# A minibinder against a luciferase-like domain

The binder covers a largely hydrophobic surface on a luciferase-like domain-containing protein from Actinomycetota, where strands from both ends of the target chain lie beside a helix and its neighboring loops. Such a surface offers side chains to bury and backbone groups to hydrogen-bond.

Target sequence: MESDFEIAIKVAPHHIDWETMLWVATHADANPVYSDFWNFDHFYPIYGDSSGPCLESWVTLSAIAQATSRIRIGCMVNGVHYRHPAVVANMASGLDIISDGRFELGLGAGWNQEESGAYGIHLGSLTERFDRFDEALAVIFSLLHEERTSFKGEYFSLKEALNNPKGPQERLPICIGGTGEKRTLPNVANMPLTGICRPTIKVFLLTNSIP

The 68-residue binder meets it mainly with a helix and its first strand.

Starting design: GFTILDIQVRYVEAPDGKPLSARVRVTYRDDDTGEERTATIEIDFSKKDPHKKLILAFGELVAQLRAN

Predicted starting complex, target first:
Amino acid sequence: MESDFEIAIKVAPHHIDWETMLWVATHADANPVYSDFWNFDHFYPIYGDSSGPCLESWVTLSAIAQATSRIRIGCMVNGVHYRHPAVVANMASGLDIISDGRFELGLGAGWNQEESGAYGIHLGSLTERFDRFDEALAVIFSLLHEERTSFKGEYFSLKEALNNPKGPQERLPICIGGTGEKRTLPNVANMPLTGICRPTIKVFLLTNSIP
Amino acid sequence: GFTILDIQVRYVEAPDGKPLSARVRVTYRDDDTGEERTATIEIDFSKKDPHKKLILAFGELVAQLRAN
């Protein structure tokens, strides 16, 4: 009987140079043991010396997408407070194209006060983060699948917004992360989404294990 | 053949968060005997190219187990 789970390698992009990260991604791509390559979305190291190096998630994934041909790629997970959801949807469609359908979009409500505050990016209260996340998810889902998106909420307003070109995956997989599982999970369940994080995947965290 | 049951990764870190070592423990079952066994990979981060060594060693171990 074969194994009944897949193995993802997650490379936290803090305290690691680009050459090493790229090497890991390309060698994981060449070895079918690994189904996925993931990073995280932070600007500072989240463990250890926060003044150390941290590589940006979308930039490195784009380079990795081009350098690989088989392995699925994604970020576990992007904090929605860092970037307007229309920008996220546009980048997600673009990365889906660049990766030829290997991209999975990971989203979370956000938690990192240190880097958010230092960058002047509003994080907000826990309630605000989840309310904003709900709106961001609706906006992203609509921009990924609809020709035009109009939305008017507490945190975001869009009027007949386009997001073109669309990626090759008809239903871009969306993985929801976060500490508010009750609130986050109902939103996924109530929307016509494909892809929650696959329950049979095991994550092999290469660079740093944070319990 | 073998069935992989679990994979655990544990890092030992210095106070500043720099990793000192990693231990990967693979728990698997020998399908012929039903016995559960453990294979362990340890990587010393003070040595050359620890991330590369870890990914190669782990990939080889899992491939060997899955090949029967």

Every structure and binding outcome here is a computed prediction, not a measurement. Each trial mutates the current lead, the best binder so far, and mutations carry forward only where a new lead is named.

## The first strand and the helix face

Trial 1 combines Y11H and F58H. Binder Y11 hydrogen-bonds to the backbone of target L205 and T207, while F58 rests against target I7, Y34 and F204. Under these mutations, the interface is predicted to weaken. No reliable pose emerges; histidine may be too short for the first role or too polar for the second.

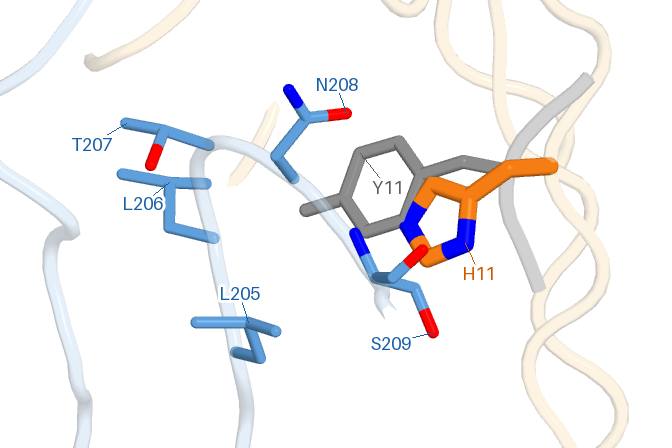
Y11H overlaid on the lead's pose near target L205 to S209, with the old side chain gray, the new one orange and target residues blue. Here and below, any dashes link polar atoms that lie close in one sampled model; only those that persist from model to model count as bonds in the text.

Trial 2 pairs Y11S, at the same tyrosine, with E13P, at a strand position without steady target contact. The modelled interface is plausibly less stable. The binder's placement becomes uncertain, perhaps because serine lacks reach or proline disrupts the strand.

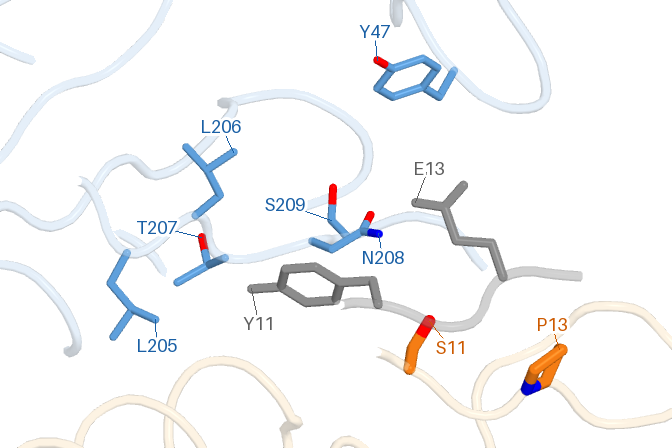
Y11S and E13P near target Y47 and L205 to S209.

Trial 3 makes V62I, where the helix touches target I7 and V33. With isoleucine introduced, the predicted verdict is improvement, and this variant becomes the current lead. I62 keeps the same partners, although binder H51 loses target T20. The extra carbon probably fills the hydrophobic contact more completely.

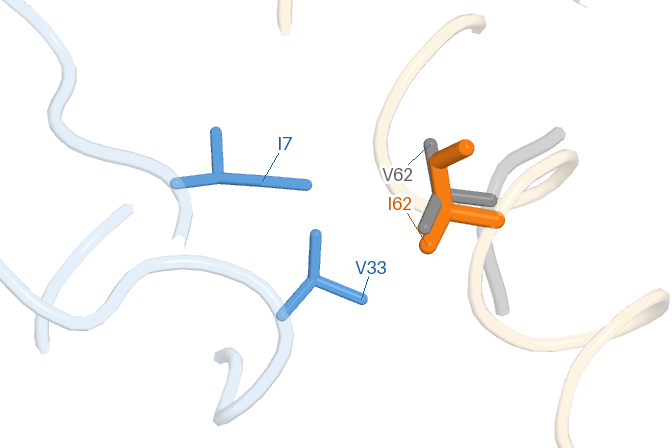
V62I beside target I7 and V33.

## The middle of the helix

Trial 4 makes I55F. In the lead, I55 lies against target I9, Y34 and L206, with a backbone hydrogen bond to that tyrosine. The mutation seems to diminish predicted affinity sharply. No dependable pose remains, suggesting that the site cannot accommodate a rigid ring.

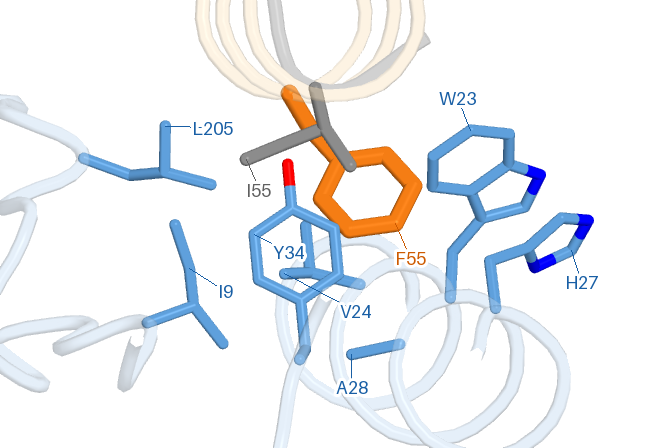
I55F among target I9, W23, V24, H27, A28, Y34 and L205.

Trial 5 combines I55L at that site with K52E, whose lysine leans on target W23. Relative to the current lead, the pair weakens the computed association. E52 still touches the tryptophan, and L55 trades target L206 for V24, H27 and A28, while binder V9 and Y11 lose packing contacts. Either leucine's different branching or the reversed charge could be responsible.

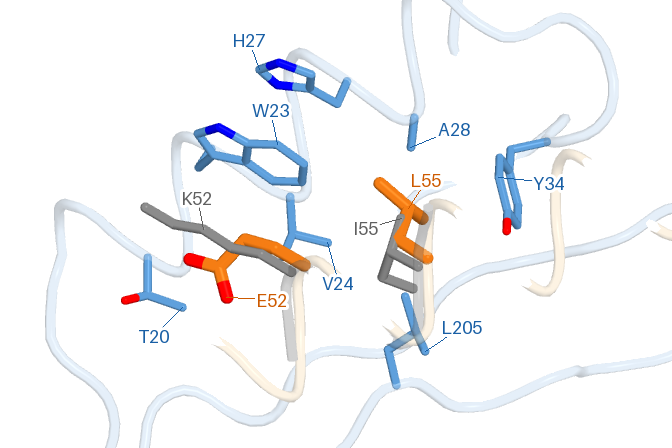
I55L and K52E near target W23, V24, H27, A28 and Y34.

## Aromatic contacts and the target's N-terminal segment

Trial 6 makes Y11F and F58D, changing the backbone-bonding tyrosine and the ring against target I7, Y34 and F204. Under this pair, the interface is expected to become much weaker. The pose is unresolved. Burying aspartate is probably costly, though the missing tyrosine hydroxyl may also matter.

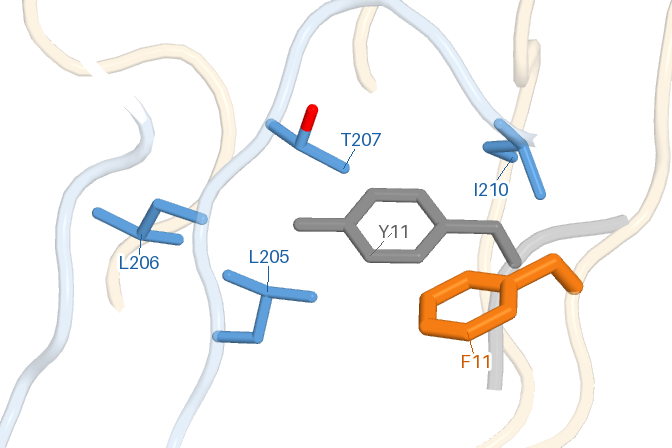
Y11F overlaid on the lead's pose near target L205, L206, T207 and I210.

Trial 7 introduces I4M and R66Y. Both original residues meet target F5, I4 through packing and R66 through a hydrogen bond to its backbone. The predicted interface is plausibly less stable. No trustworthy pose shows why, but methionine is more flexible than isoleucine, and tyrosine may not reproduce arginine's bond.

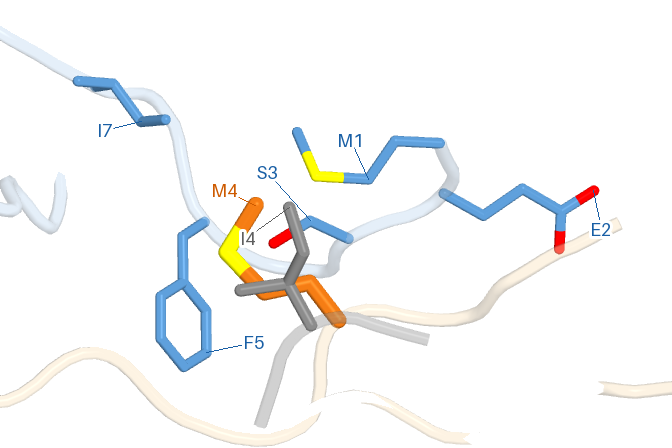
I4M near target M1, E2, S3, F5 and I7.

Trial 8 makes F58Y and I62M, at helix positions that share target I7. If both are introduced, the computed verdict is impairment. The binder shifts: Y58 exchanges target F204 for V33 and L205, and M62 retains only target V33. The added hydroxyl or the unbranched chain may upset a close fit.

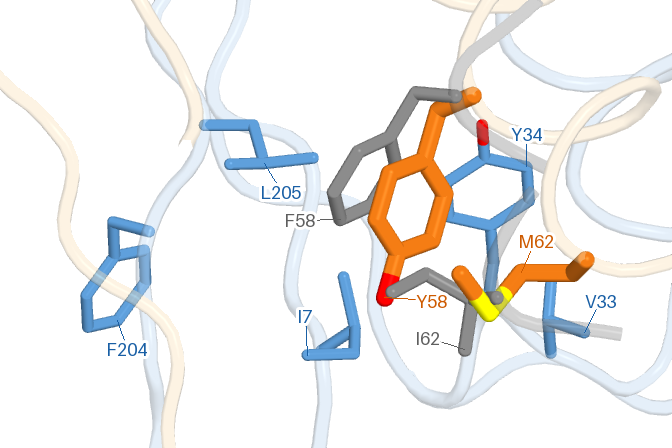
F58Y and I62M among target I7, V33, Y34, F204 and L205.

## Helix against helix

Trial 9 combines I55K, in the site lined by target I9, Y34 and L206, with L56Y, whose leucine touches target W23 and H27. The pair seems to reduce modelled affinity greatly. The binder finds no convincing position, plausibly because lysine brings charge into a nonpolar site, although tyrosine's bulk may contribute.

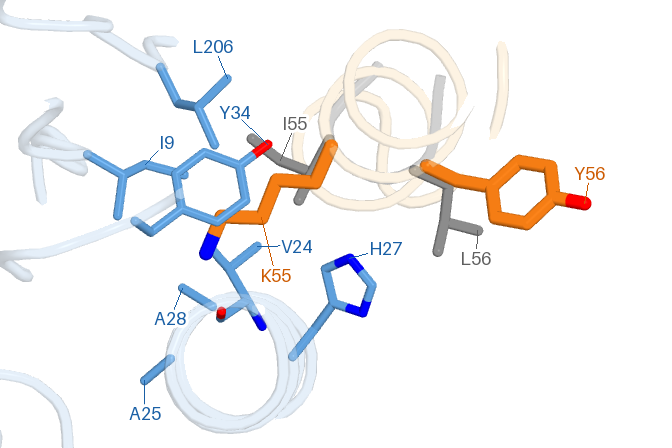
I55K and L56Y overlaid on the lead's pose near target I9, V24, H27, Y34 and L206.

Trial 10 makes K52D and R66G, replacing side chains that meet target W23 and F5, respectively. Relative to the current lead, the predicted association is far weaker. No pose is reliable. Aspartate offers little surface to a tryptophan, glycine removes arginine's bonding group, and both tend to destabilize helices.

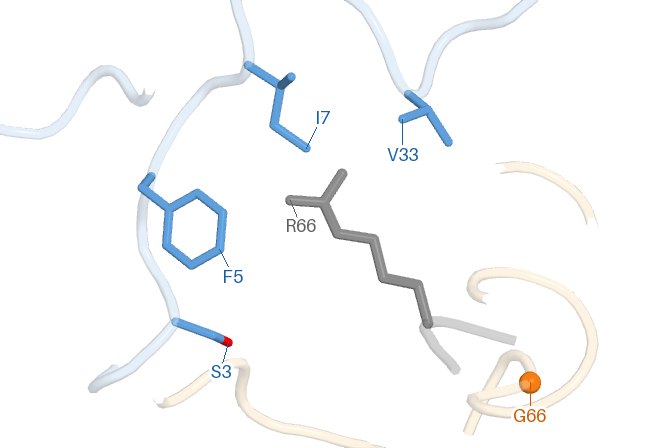
R66G overlaid on the lead's pose near target S3, F5, I7 and V33.

Trial 11 pairs Y11W with I55V, altering the tyrosine bonded to target L205 and T207 and the isoleucine against target I9, Y34 and L206. Under these mutations, the computed interface becomes much weaker. The placement is uncertain. Tryptophan is bulkier and lacks the hydroxyl, but this trial alone cannot separate the two changes.

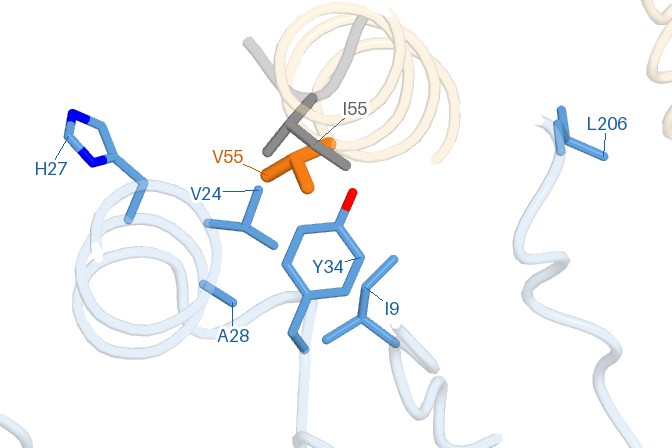
I55V among target I9, V24, H27, A28, Y34 and L206.

Trial 12 pairs I55V with K52R, at the lysine resting on target W23. The modelled interface is plausibly more stable, and both mutations enter the current lead. R52 keeps the tryptophan contact, while V55 exchanges target I9 for W23 and V24 and retains its other contacts. A smaller residue may seat the helix better, or arginine may cover the ring better. The result also points to Y11W as the likelier liability in the previous trial.

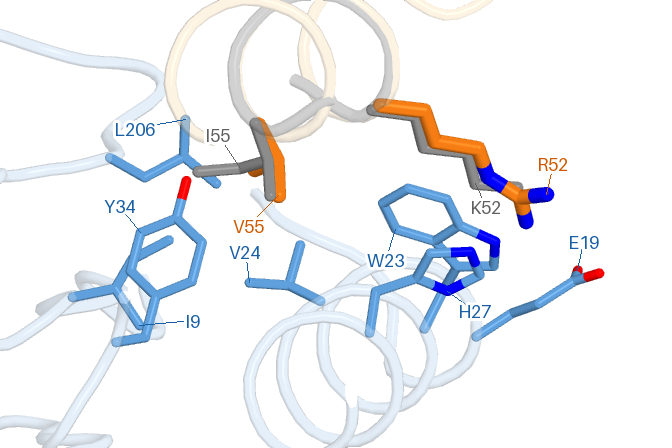
I55V and K52R near target I9, E19, W23, V24, Y34 and L206.

## Along the target's C-terminal strand

Trial 13 makes V9T and I41L. V9 touches target F204, whereas I41, on the binder's third strand, has no steady target partner. With both introduced, the expected verdict is improvement, giving a new lead. The pose shifts, and T9 lies against target L205 and hydrogen-bonds to its backbone. Binder L5 and Y11 gain hydrogen bonds to target K202 and L206, respectively, though some other contacts lapse. Threonine plausibly suits a strand edge by adding a hydroxyl to valine's shape, but an indirect effect of L41 remains possible.

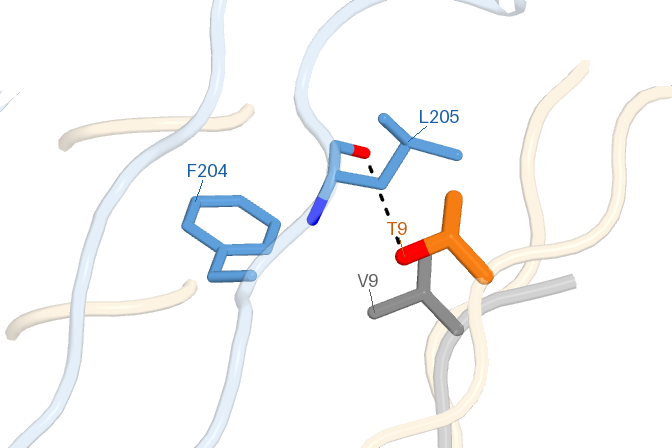
V9T beside target F204 and L205.

Trial 14 combines P19L, at a loop position without steady target contact, with L54I, whose leucine rests on target F204 and L206. The pair seems to lower predicted affinity. I54 only grazes those residues, L19 gains no partner, and binder Y11 loses its bond to target T207. Branching nearer the backbone may deprive position 54 of useful reach.

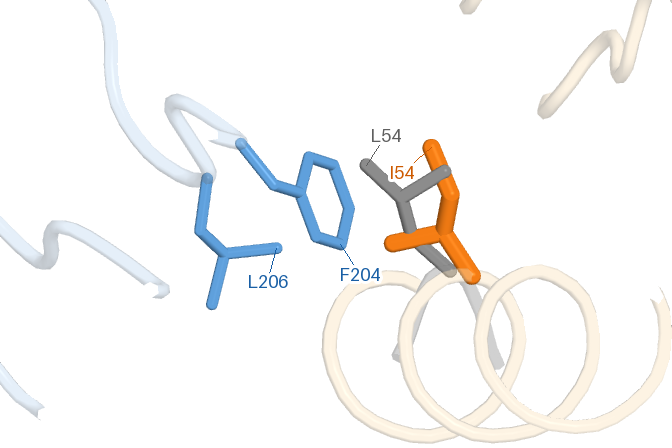
L54I beside target F204 and L206.

Trial 15 makes S21A and A22L on the second strand, where neither residue steadily contacts the target. Relative to the current lead, the computed association is essentially unaltered, so the lead stands. L22 brushes target L206 and the pose shifts. Binder Y11 gains a hydrogen bond to target S209 while L5 and T9 lose theirs, so gains and losses may cancel.

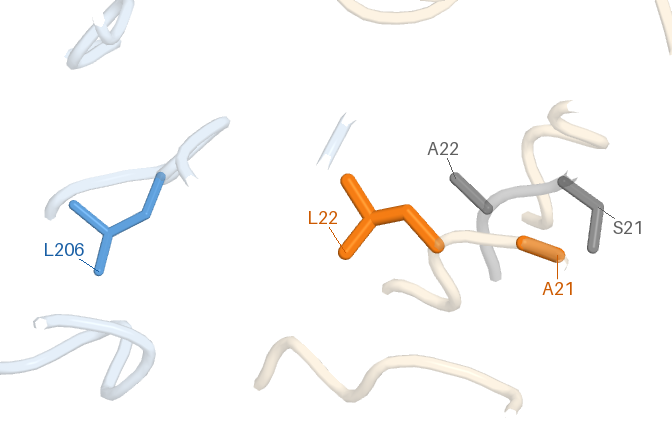
A22L and S21A near target L206.

## The start of the first strand and the hydrophobic center

Trial 16 introduces I4K and F58R, replacing the isoleucine on target F5 and the ring against target I7, Y34 and F204. Under these mutations, the interface is predicted to become far weaker. No credible pose results, consistent with the cost of placing charges against hydrophobic surfaces.

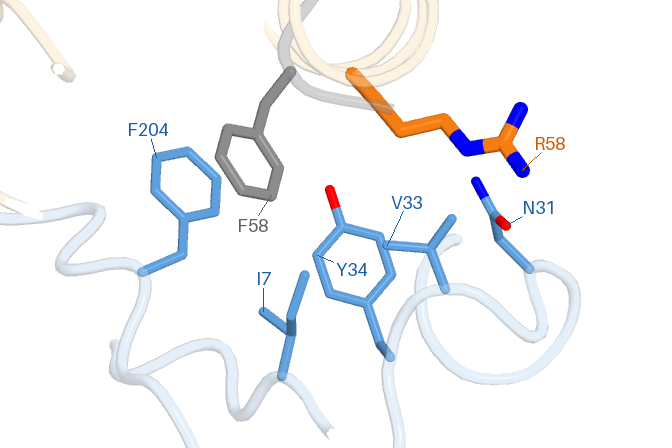
F58R overlaid on the lead's pose near target I7, N31, V33, Y34 and F204.

Trial 17 combines I4Q, again opposite target F5, with D16L, at a loop residue that skims target G48 and D49. The modelled interface is plausibly much less stable. Q4 scarcely reaches the phenylalanine, and L16 has no steady partner. The binder shifts, its L5 gaining packing but losing the bond to target K202. A polar residue at position 4 may unseat the strand, though the loop change could contribute.

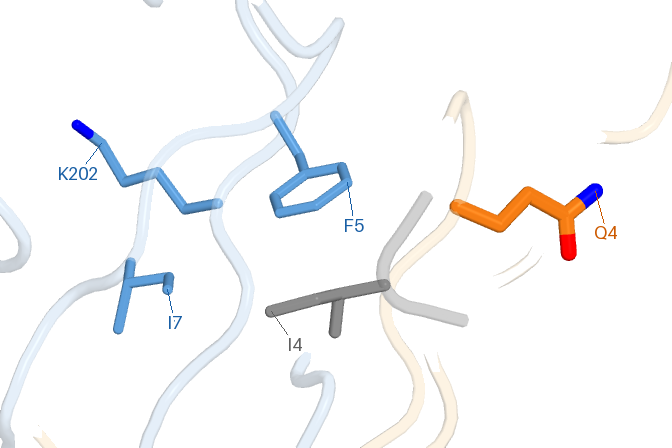
I4Q near target F5, I7 and K202.

Trial 18 makes F2L and V55I. F2 lightly touches target F5, while V55 sits against target W23, V24 and L206. If both are introduced, the predicted verdict is severe impairment. L2 makes no steady contact, I55 meets target I9, V24 and Y34, and the shifted binder loses the hydrogen bonds of L5 and T9. This fits a preference for valine at position 55, although F2L may share the blame.

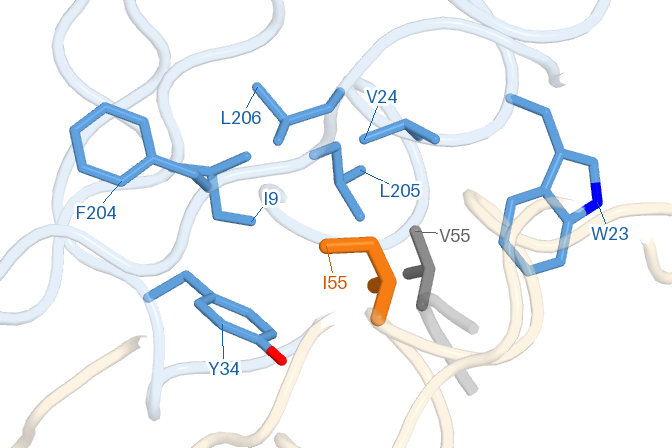
V55I among target I9, W23, V24, Y34 and F204 to L206.

## The interface as a whole

The best design is the lead from trial 13, carrying V9T, I41L, K52R, I55V and V62I. It is predicted to bind far better than the start, with a confidently modelled interface that includes a salt bridge from binder R52 to target E19.

Final design: GFTILDIQTRYVEAPDGKPLSARVRVTYRDDDTGEERTATLEIDFSKKDPHRKLVLAFGELIAQLRAN

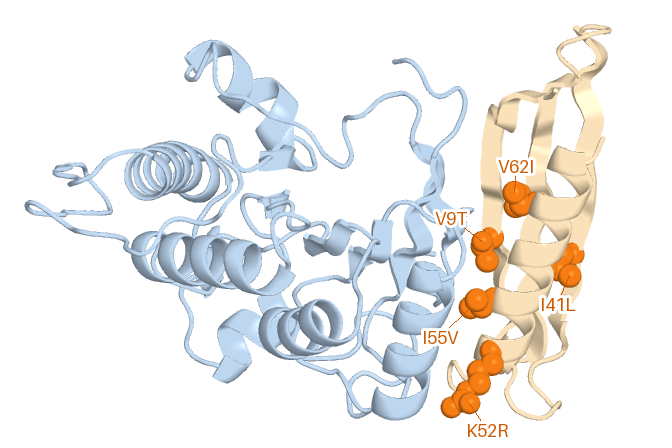
The final complex, with the target pale blue, the binder pale orange and side chains that differ from the start as orange spheres.

The predictions favor a binder helix with closely sized hydrophobic side chains: leucine at 54 against target F204 and L206, compact valine at 55, phenylalanine at 58 among target I7, Y34 and F204, and isoleucine at 62 against target I7 and V33. At 52, they favor a long, positive side chain that can cover target W23 and reach E19. Only the gain at 62 is isolated by a single mutation.

Along the binder's first strand, they favor isoleucine at 4 against target F5, with threonine at 9 and tyrosine at 11 offering hydroxyls to the target's backbone. They disfavor an aromatic ring at 55 and, on the evidence of paired mutations, charge at 55, polar or charged residues at 4 and 58, acids at 52, and replacement of Y11 or R66.